Researcher: The target is a histidine phosphatase family protein from Tunicatimonas: MVKQLLIVRHAEAREPQNQQRDTERDLTARGYQDAVRVGNYLRGLGWQPDLMISSSATRAMASAQMIAEQIRYPAQRIQSNNELYDASLRTFLSIINQQEDTNERIMIVGHNLTVSYLIEYLTGEEVGSVAPAGFAIIEPTVEHWQEVSQNTATLASYKAPETLS

The starting design is a 68-residue minibinder: HESEEEEEEELEELIEIALRMWRQGGDNEPALRMIEAILEEYGDEPSYQPALAKVRAIMRKAREEAEQ

Backbone model:
């Protein structure tokens, strides 16, 4: 069975308020709506992750939780990972490389611009800056997550919420 | 341009999603955060107040349940 990696940029977030920490910024109402639209789209495809990982930032986890609700993925099983906040490309890749091969479909919710760079790095496709709540479905051409690296995957799909019904 | 009717329909959909999440139980913090975002963005628009009544009632109930 073909492995799939679904990379999501978190949905639209509010500007920081007063002395609010950046990690605490939540989604806008539009951001919540867009994350729900993404989840509904994935449900319509019958796409279900074996594992969902998210940055621990509020806006990323909120995006993951909205998507999980629509696809009936238990929210308590979402893995929060602090390293995905402010992740370098190398850190993001290391997280992918550590995943068990029994996970055939993995979703990761992260931040720009790293998610945009990651997509181009893995696939060689130039998709530009990923939109808020935008996502790519990536298919490794290698057998193991540990082998995923530069140009070892193909871009199966890229979508932004404005292109979903 | 989208009409006010189309915006109100989008708001009603967003409200219905928040209500569903609230009713499913468990950790309701995500539903409450969604409701806060809705109220921050739409809460001052007179034409939306009938639709917003539902989520305002949830916020009041949630605050009452948080009391000892």
């Amino acid at each position: 069975m073909v492995k799939q990696l679904l990379i999501v940029r978190h949905a639209e977030a509010r500007e920081p308020q007063n002395q609010q920490r950046d990690t605490e910024r939540d989604l806008t109402a539009r951001g919540y709506q867009d994350a729900v639209r993404v989840g509904n789209y994935l449900r319509g495809l019958g796409w279900q992750p074996d594992l969902m990982i998210s940055s621990s930032a509020t806006r990323a986890m909120a995006s993951a939780q909205m998507i999980a609700e629509q696809i009936r993925y238990p929210a308590q099983r979402i893995q929060s990972n602090n390293e995905l906040y402010d992740a370098s490309l190398r850190t993001f890749l290391s997280i992918i490389n550590q995943q068990e091969d029994t996970n055939e479909r993995i979703m990761i919710v992260g931040h720009n611009l790293t998610v945009s760079y990651l997509i181009e790095y893995l696939t060689g496709e130039e998709v530009g800056s990923v939109a808020p709540a935008g996502f790519a479905i990536i298919e490794p051409t290698v057998e193991h997550w540990q082998e995923v690296s530069q140009n070892t995957a193909t871009l199966a799909s890229y979508k932004a919420p404005e292109t979903l019904s | 341009h989208e009409s006010e009717e189309e915006e109100e329909e989008e708001l009603e959909e967003l409200i219905e999603i928040a209500l569903r999440m609230w009713r499913q139980g468990g950790d309701n913090e995500p539903a409450l955060r969604m409701i806060e975002a809705i109220l921050e963005e739409y809460g001052d628009e007179p034409s939306y107040q009938p639709a917003l009544a539902k989520v305002r009632a949830i916020m009041r109930k949630a605050r009452e349940e948080a009391e000892q």

How does it sit?

Modeller: Every structure and outcome here is computed, with binding judged from modelled interfaces rather than measured. Binder helix 1 lays L14, I17 and M21 across target Y32, Q33, V36, M66 and E69. On helix 2, P30, M34, A37 and E41 cover target Q65, M66, Y32 and A29, while R33 and E40 form salt bridges with target D26 and R14.

Researcher: What about R20E/M21D? Binder R20 grazes target E69 and Q70, and M21 rests on M66 and E69.

Modeller: It is predicted to bind more weakly, with no reliable placement. Two acids beside target E69 probably repel it.

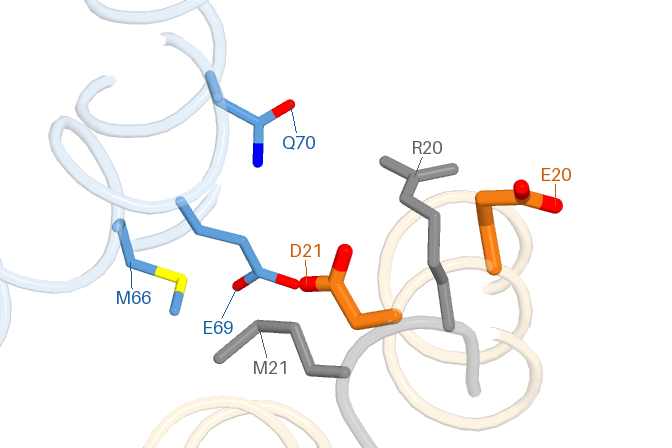
M21D/R20E near target M66, E69 and Q70, with old side chains gray, new ones orange and target residues blue. In every panel, a dashed line is a polar contact in that particular model; a bond that most other predictions lack is treated as absent in the text.

Researcher: And N28L/A37N? Binder N28 has no lasting contact, while A37 lies against target A29 and Y32.

Modeller: It comes out behind in the prediction, and its position is uncertain. Asparagine may be too large and polar for alanine's spot.

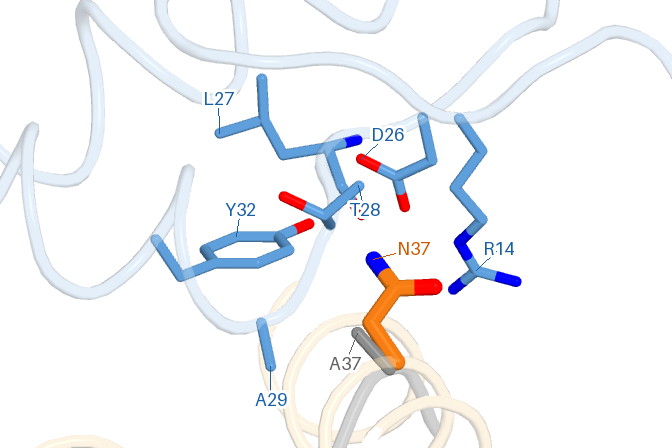
A37N overlaid on the earlier pose, near target R14, A29 and Y32.

Researcher: In E36Q/Y42H, the original residues only brush target R14 and A29, respectively.

Modeller: The prediction is essentially level, so the incumbent, our best design so far, stays. Neither replacement holds a contact, suggesting these light touches matter little here.

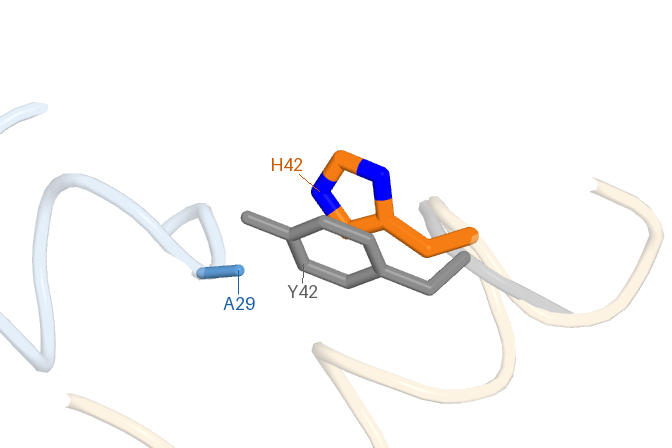
Y42H beside target A29.

Researcher: What of E10L/P30E? Binder E10 skims target Q33 and R37, and P30 leans on Q65.

Modeller: It is about even by the score and is not kept. L10 settles against target Q33 and R37, while E30 hydrogen-bonds to Y32 and meets A62. The new contacts bring no evident advantage.

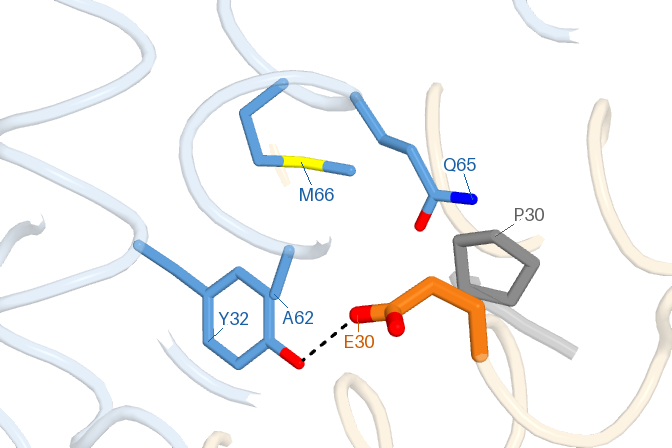
P30E among target Y32, A62, Q65 and M66.

Researcher: A37P/E40D alters the alanine against target A29 and Y32, and the glutamate paired with R14.

Modeller: It is predicted to impair binding, and no dependable pose emerges. Proline may distort binder helix 2, though the shorter acid could contribute.

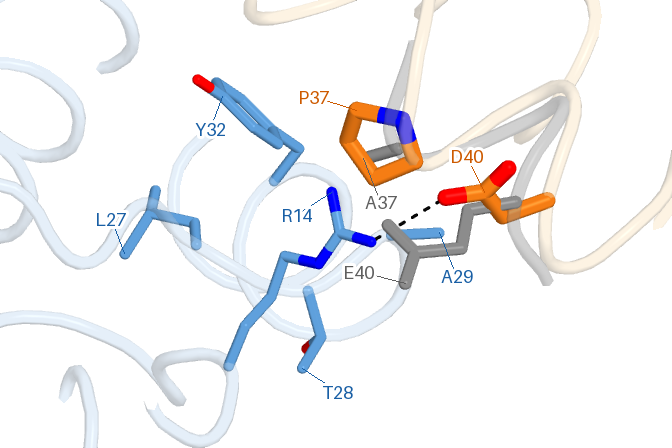
A37P/E40D near target R14, A29 and Y32.

Researcher: And M34Q/A37L? Both original residues touch target Y32, with M34 also reaching M66 and A37 reaching A29.

Modeller: It is expected to be a weaker binder, without a settled position. Glutamine brings polarity to a hydrophobic patch, and leucine may crowd it.

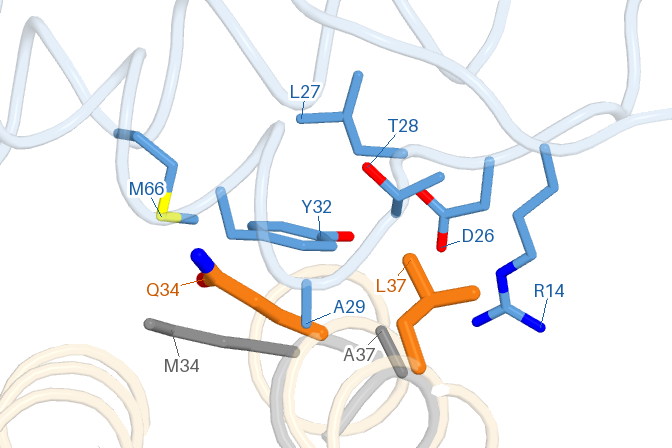
M34Q/A37L overlaid on the earlier pose, near target A29, Y32 and M66.

Researcher: L14E/A37F replaces the leucine on target Y32 and Q33, along with that same alanine.

Modeller: It is inferior by the score and cannot be placed confidently. Every replacement of binder A37 has lost, suggesting a tight space, although each came with another mutation. Here, burying a charge at 14 could also cost.

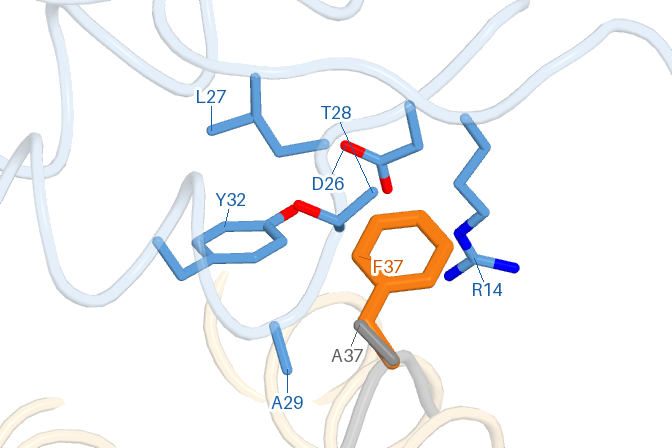
A37F overlaid on the earlier pose, near target R14, A29 and Y32.

Researcher: How about E13L/E41D? Binder E13 makes no regular contact, and E41 rests against target A29.

Modeller: It is predicted to bind much more tightly and becomes the incumbent. D41 keeps that contact, hydrogen-bonds to the backbone of target A29 and takes over the R14 salt bridge from binder E40. Target R14 also hydrogen-bonds to the binder's A37 backbone, and binder Y42 closes against target A29. The shorter acid probably organizes this network. L13 stays clear of the target, but its contribution isn't isolated.

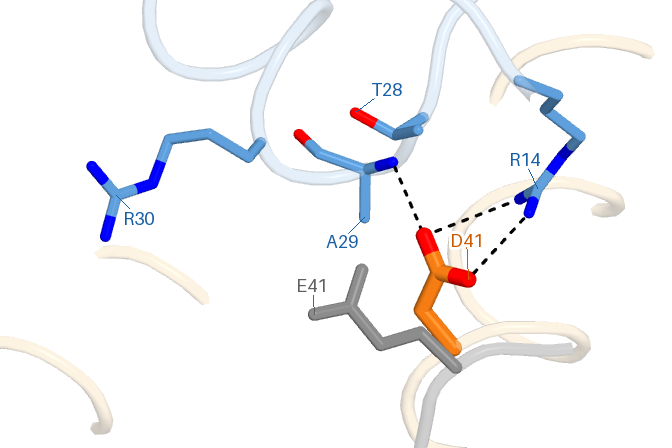
E41D with target R14, T28, A29 and R30.

Researcher: In this incumbent, binder E2 and R20 form salt bridges with target R37 and E69. What does E2L/R20L do?

Modeller: It comes out behind in the prediction. Neither leucine engages the target, so losing the charge pairs is the likely cost.

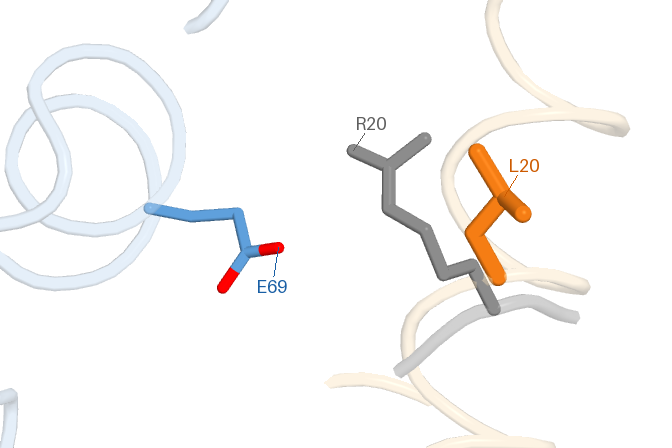
R20L beside target E69.

Researcher: And E40D/D41N? Binder E40 lies along target R14, while D41 holds both R14 and A29.

Modeller: It is expected to be a far weaker binder. N41 still touches target A29 but loses the backbone hydrogen bond and salt bridge. D40 pairs with target R14 instead, so the charge's exact position seems to matter.

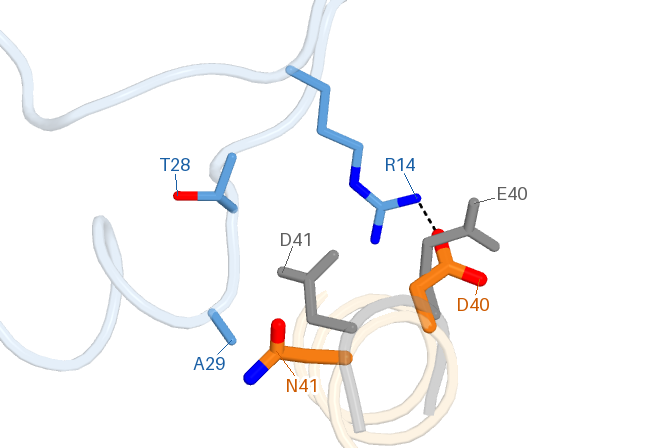
D41N/E40D with target R14, T28 and A29.

Researcher: Take R33H/Y42H. Binder R33 pairs with target D26 and hydrogen-bonds to Q65, and Y42 sits against A29.

Modeller: It is predicted to impair binding severely. H33 hydrogen-bonds to target D26 but loses the salt bridge and Q65, while H42 hardly reaches A29. Y42H was tolerated earlier, which points toward the arginine, though Y42 makes firmer contact in this incumbent.

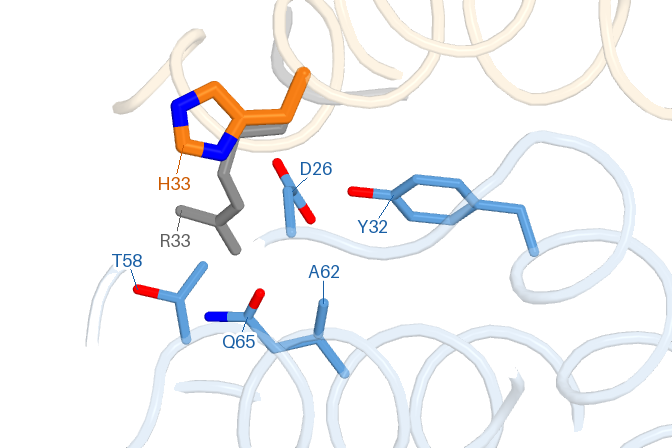
R33H with target D26, Y32 and Q65.

Researcher: What about L14I/Q24L? Binder L14 covers target Y32 and Q33, and Q24 just grazes E69.

Modeller: It is far inferior by the score. I14 keeps target Q33 but loses Y32, and L24 has no stable contact. Isoleucine's branching near the backbone may fit this surface poorly.

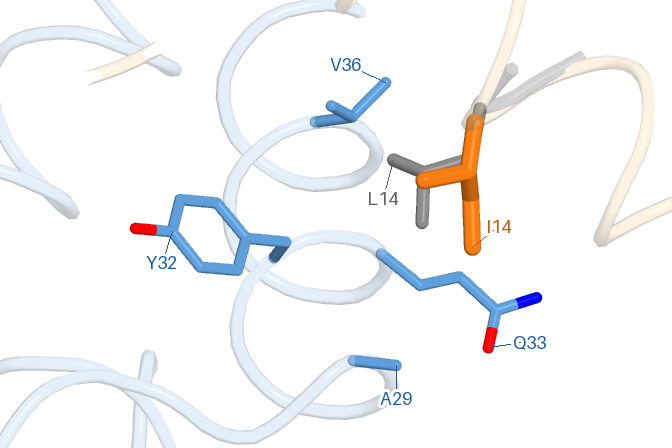
L14I near target Y32, Q33 and V36.

Researcher: E10D/L11G changes a glutamate now paired with target R37 and a leucine brushing Q33.

Modeller: It is predicted to bind far more weakly. D10 retains the salt bridge and adds target Q33, and G11 still brushes Q33, so contacts don't explain the drop. Glycine may destabilize binder helix 1.

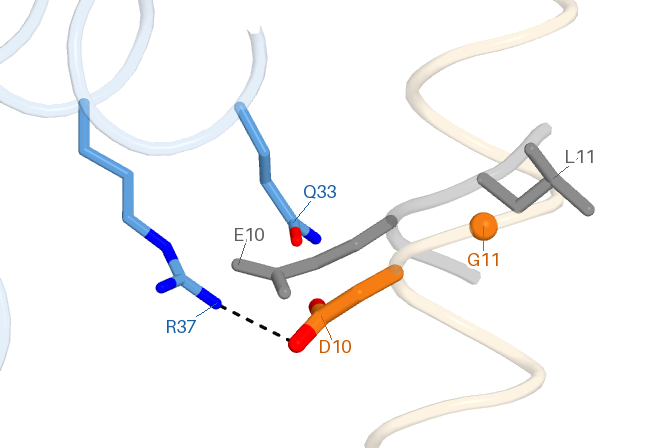
E10D/L11G beside target Q33 and R37.

Researcher: And E10A/P30L, replacing that glutamate paired with target R37 and the proline against Q65?

Modeller: It is predicted to improve binding, and both mutations enter the incumbent. L30 spreads over target Y32, Q65 and M66. A10 gives up the salt bridge, and some other contacts go, including binder M21 with target M66 and the binder's A37 backbone bond to target R14. Leucine's wider hydrophobic coverage plausibly outweighs these losses, though neither mutation appears alone.

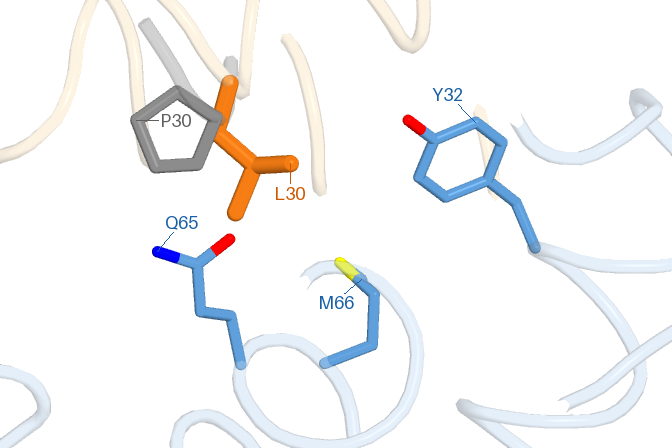
P30L with target Y32, Q65 and M66.

Researcher: What of R20E/I38S? Binder R20 pairs with target E69, and I38 lightly touches A29.

Modeller: It comes out far behind in the prediction. E20 loses its partner, while S38 keeps the faint contact. Charge reversal is a likely cause, consistent with the other losses at 20, but serine could also weaken the binder's core.

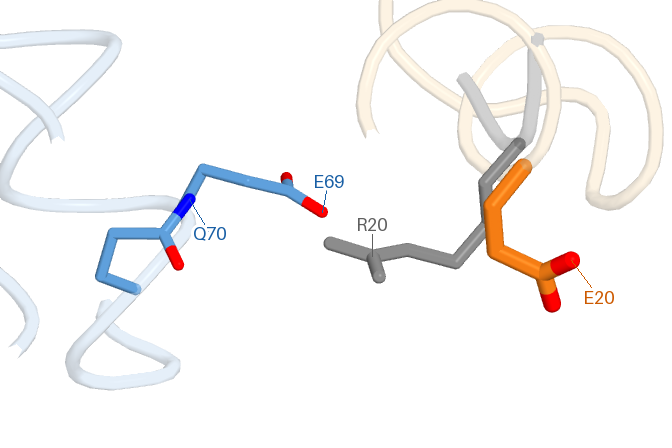
R20E near target E69 and Q70.

Researcher: L14A/M59L alters the leucine on target Y32 and Q33, and a helix 3 methionine with no steady contact.

Modeller: It is expected to be a much weaker binder. Neither new residue engages the target. Binder E2 and R20 lose their salt bridges, and L30 leaves target Y32. As with the other replacements at 14, losing leucine's fit probably unsettles the interface.

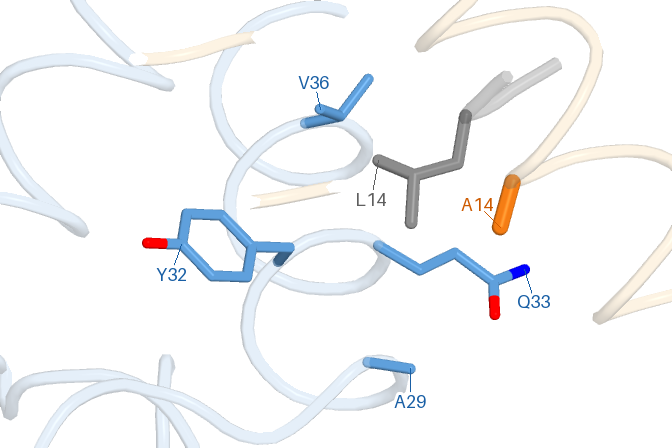
L14A near target Y32, Q33 and V36.

Researcher: And D27N/M34L? Binder D27 skims target Q65, and M34 touches Y32 and M66.

Modeller: Predicted binding is about unchanged, so the incumbent stays. N27 remains peripheral, and L34 keeps only target Y32. Binder L30 loses Y32, but M21 regains target M66, so neighboring hydrophobic residues seem to compensate.

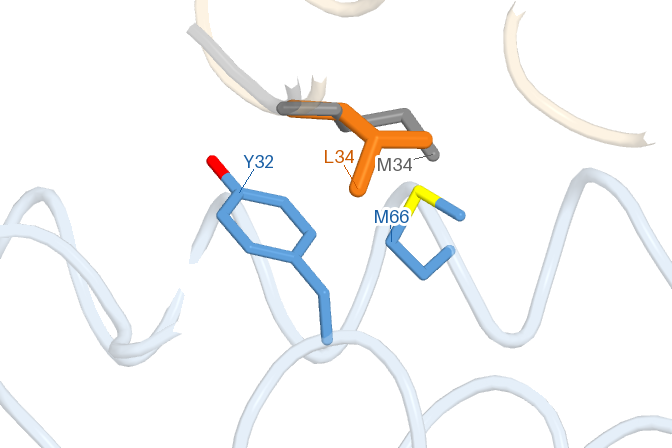
M34L beside target Y32 and M66.

Researcher: Which design is best overall?

Modeller: The one carrying E10A/E13L/P30L/E41D, with a confidently modelled interface and far tighter predicted binding than the start: HESEEEEEEALELLIEIALRMWRQGGDNELALRMIEAILEDYGDEPSYQPALAKVRAIMRKAREEAEQ

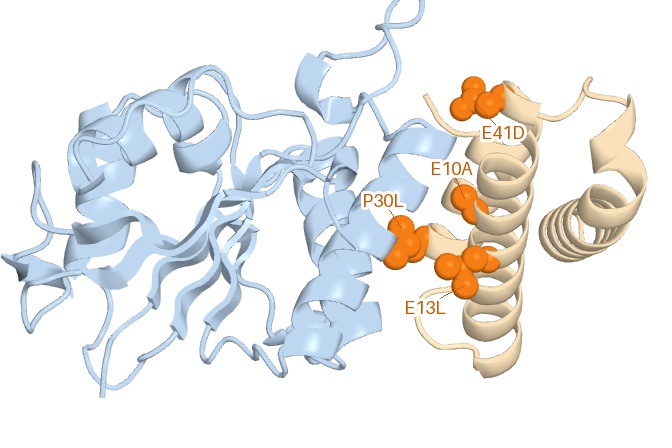
The final complex, with target pale blue, binder pale orange and changed side chains as orange spheres.

Researcher: What does this target want from a binder?

Modeller: The predictions favor hydrophobic cover around target Y32 and M66: leucine at binder positions 14 and 30, methionine or leucine at 34, and a small alanine at 37. Binder I17 and M21 extend the contact to target V36 and E69. Around that patch, they favor aspartate at 41 for target R14 and the A29 backbone, arginines at 20 and 33 for target E69 and D26, and probably glutamate at 2 for target R30 and R37.

They disfavor acids facing target E69, larger residues or proline at binder 37, replacing leucine 14, neutralizing 41, and glycine within helix 1. Because all mutations came in pairs, each single-position preference remains an inference.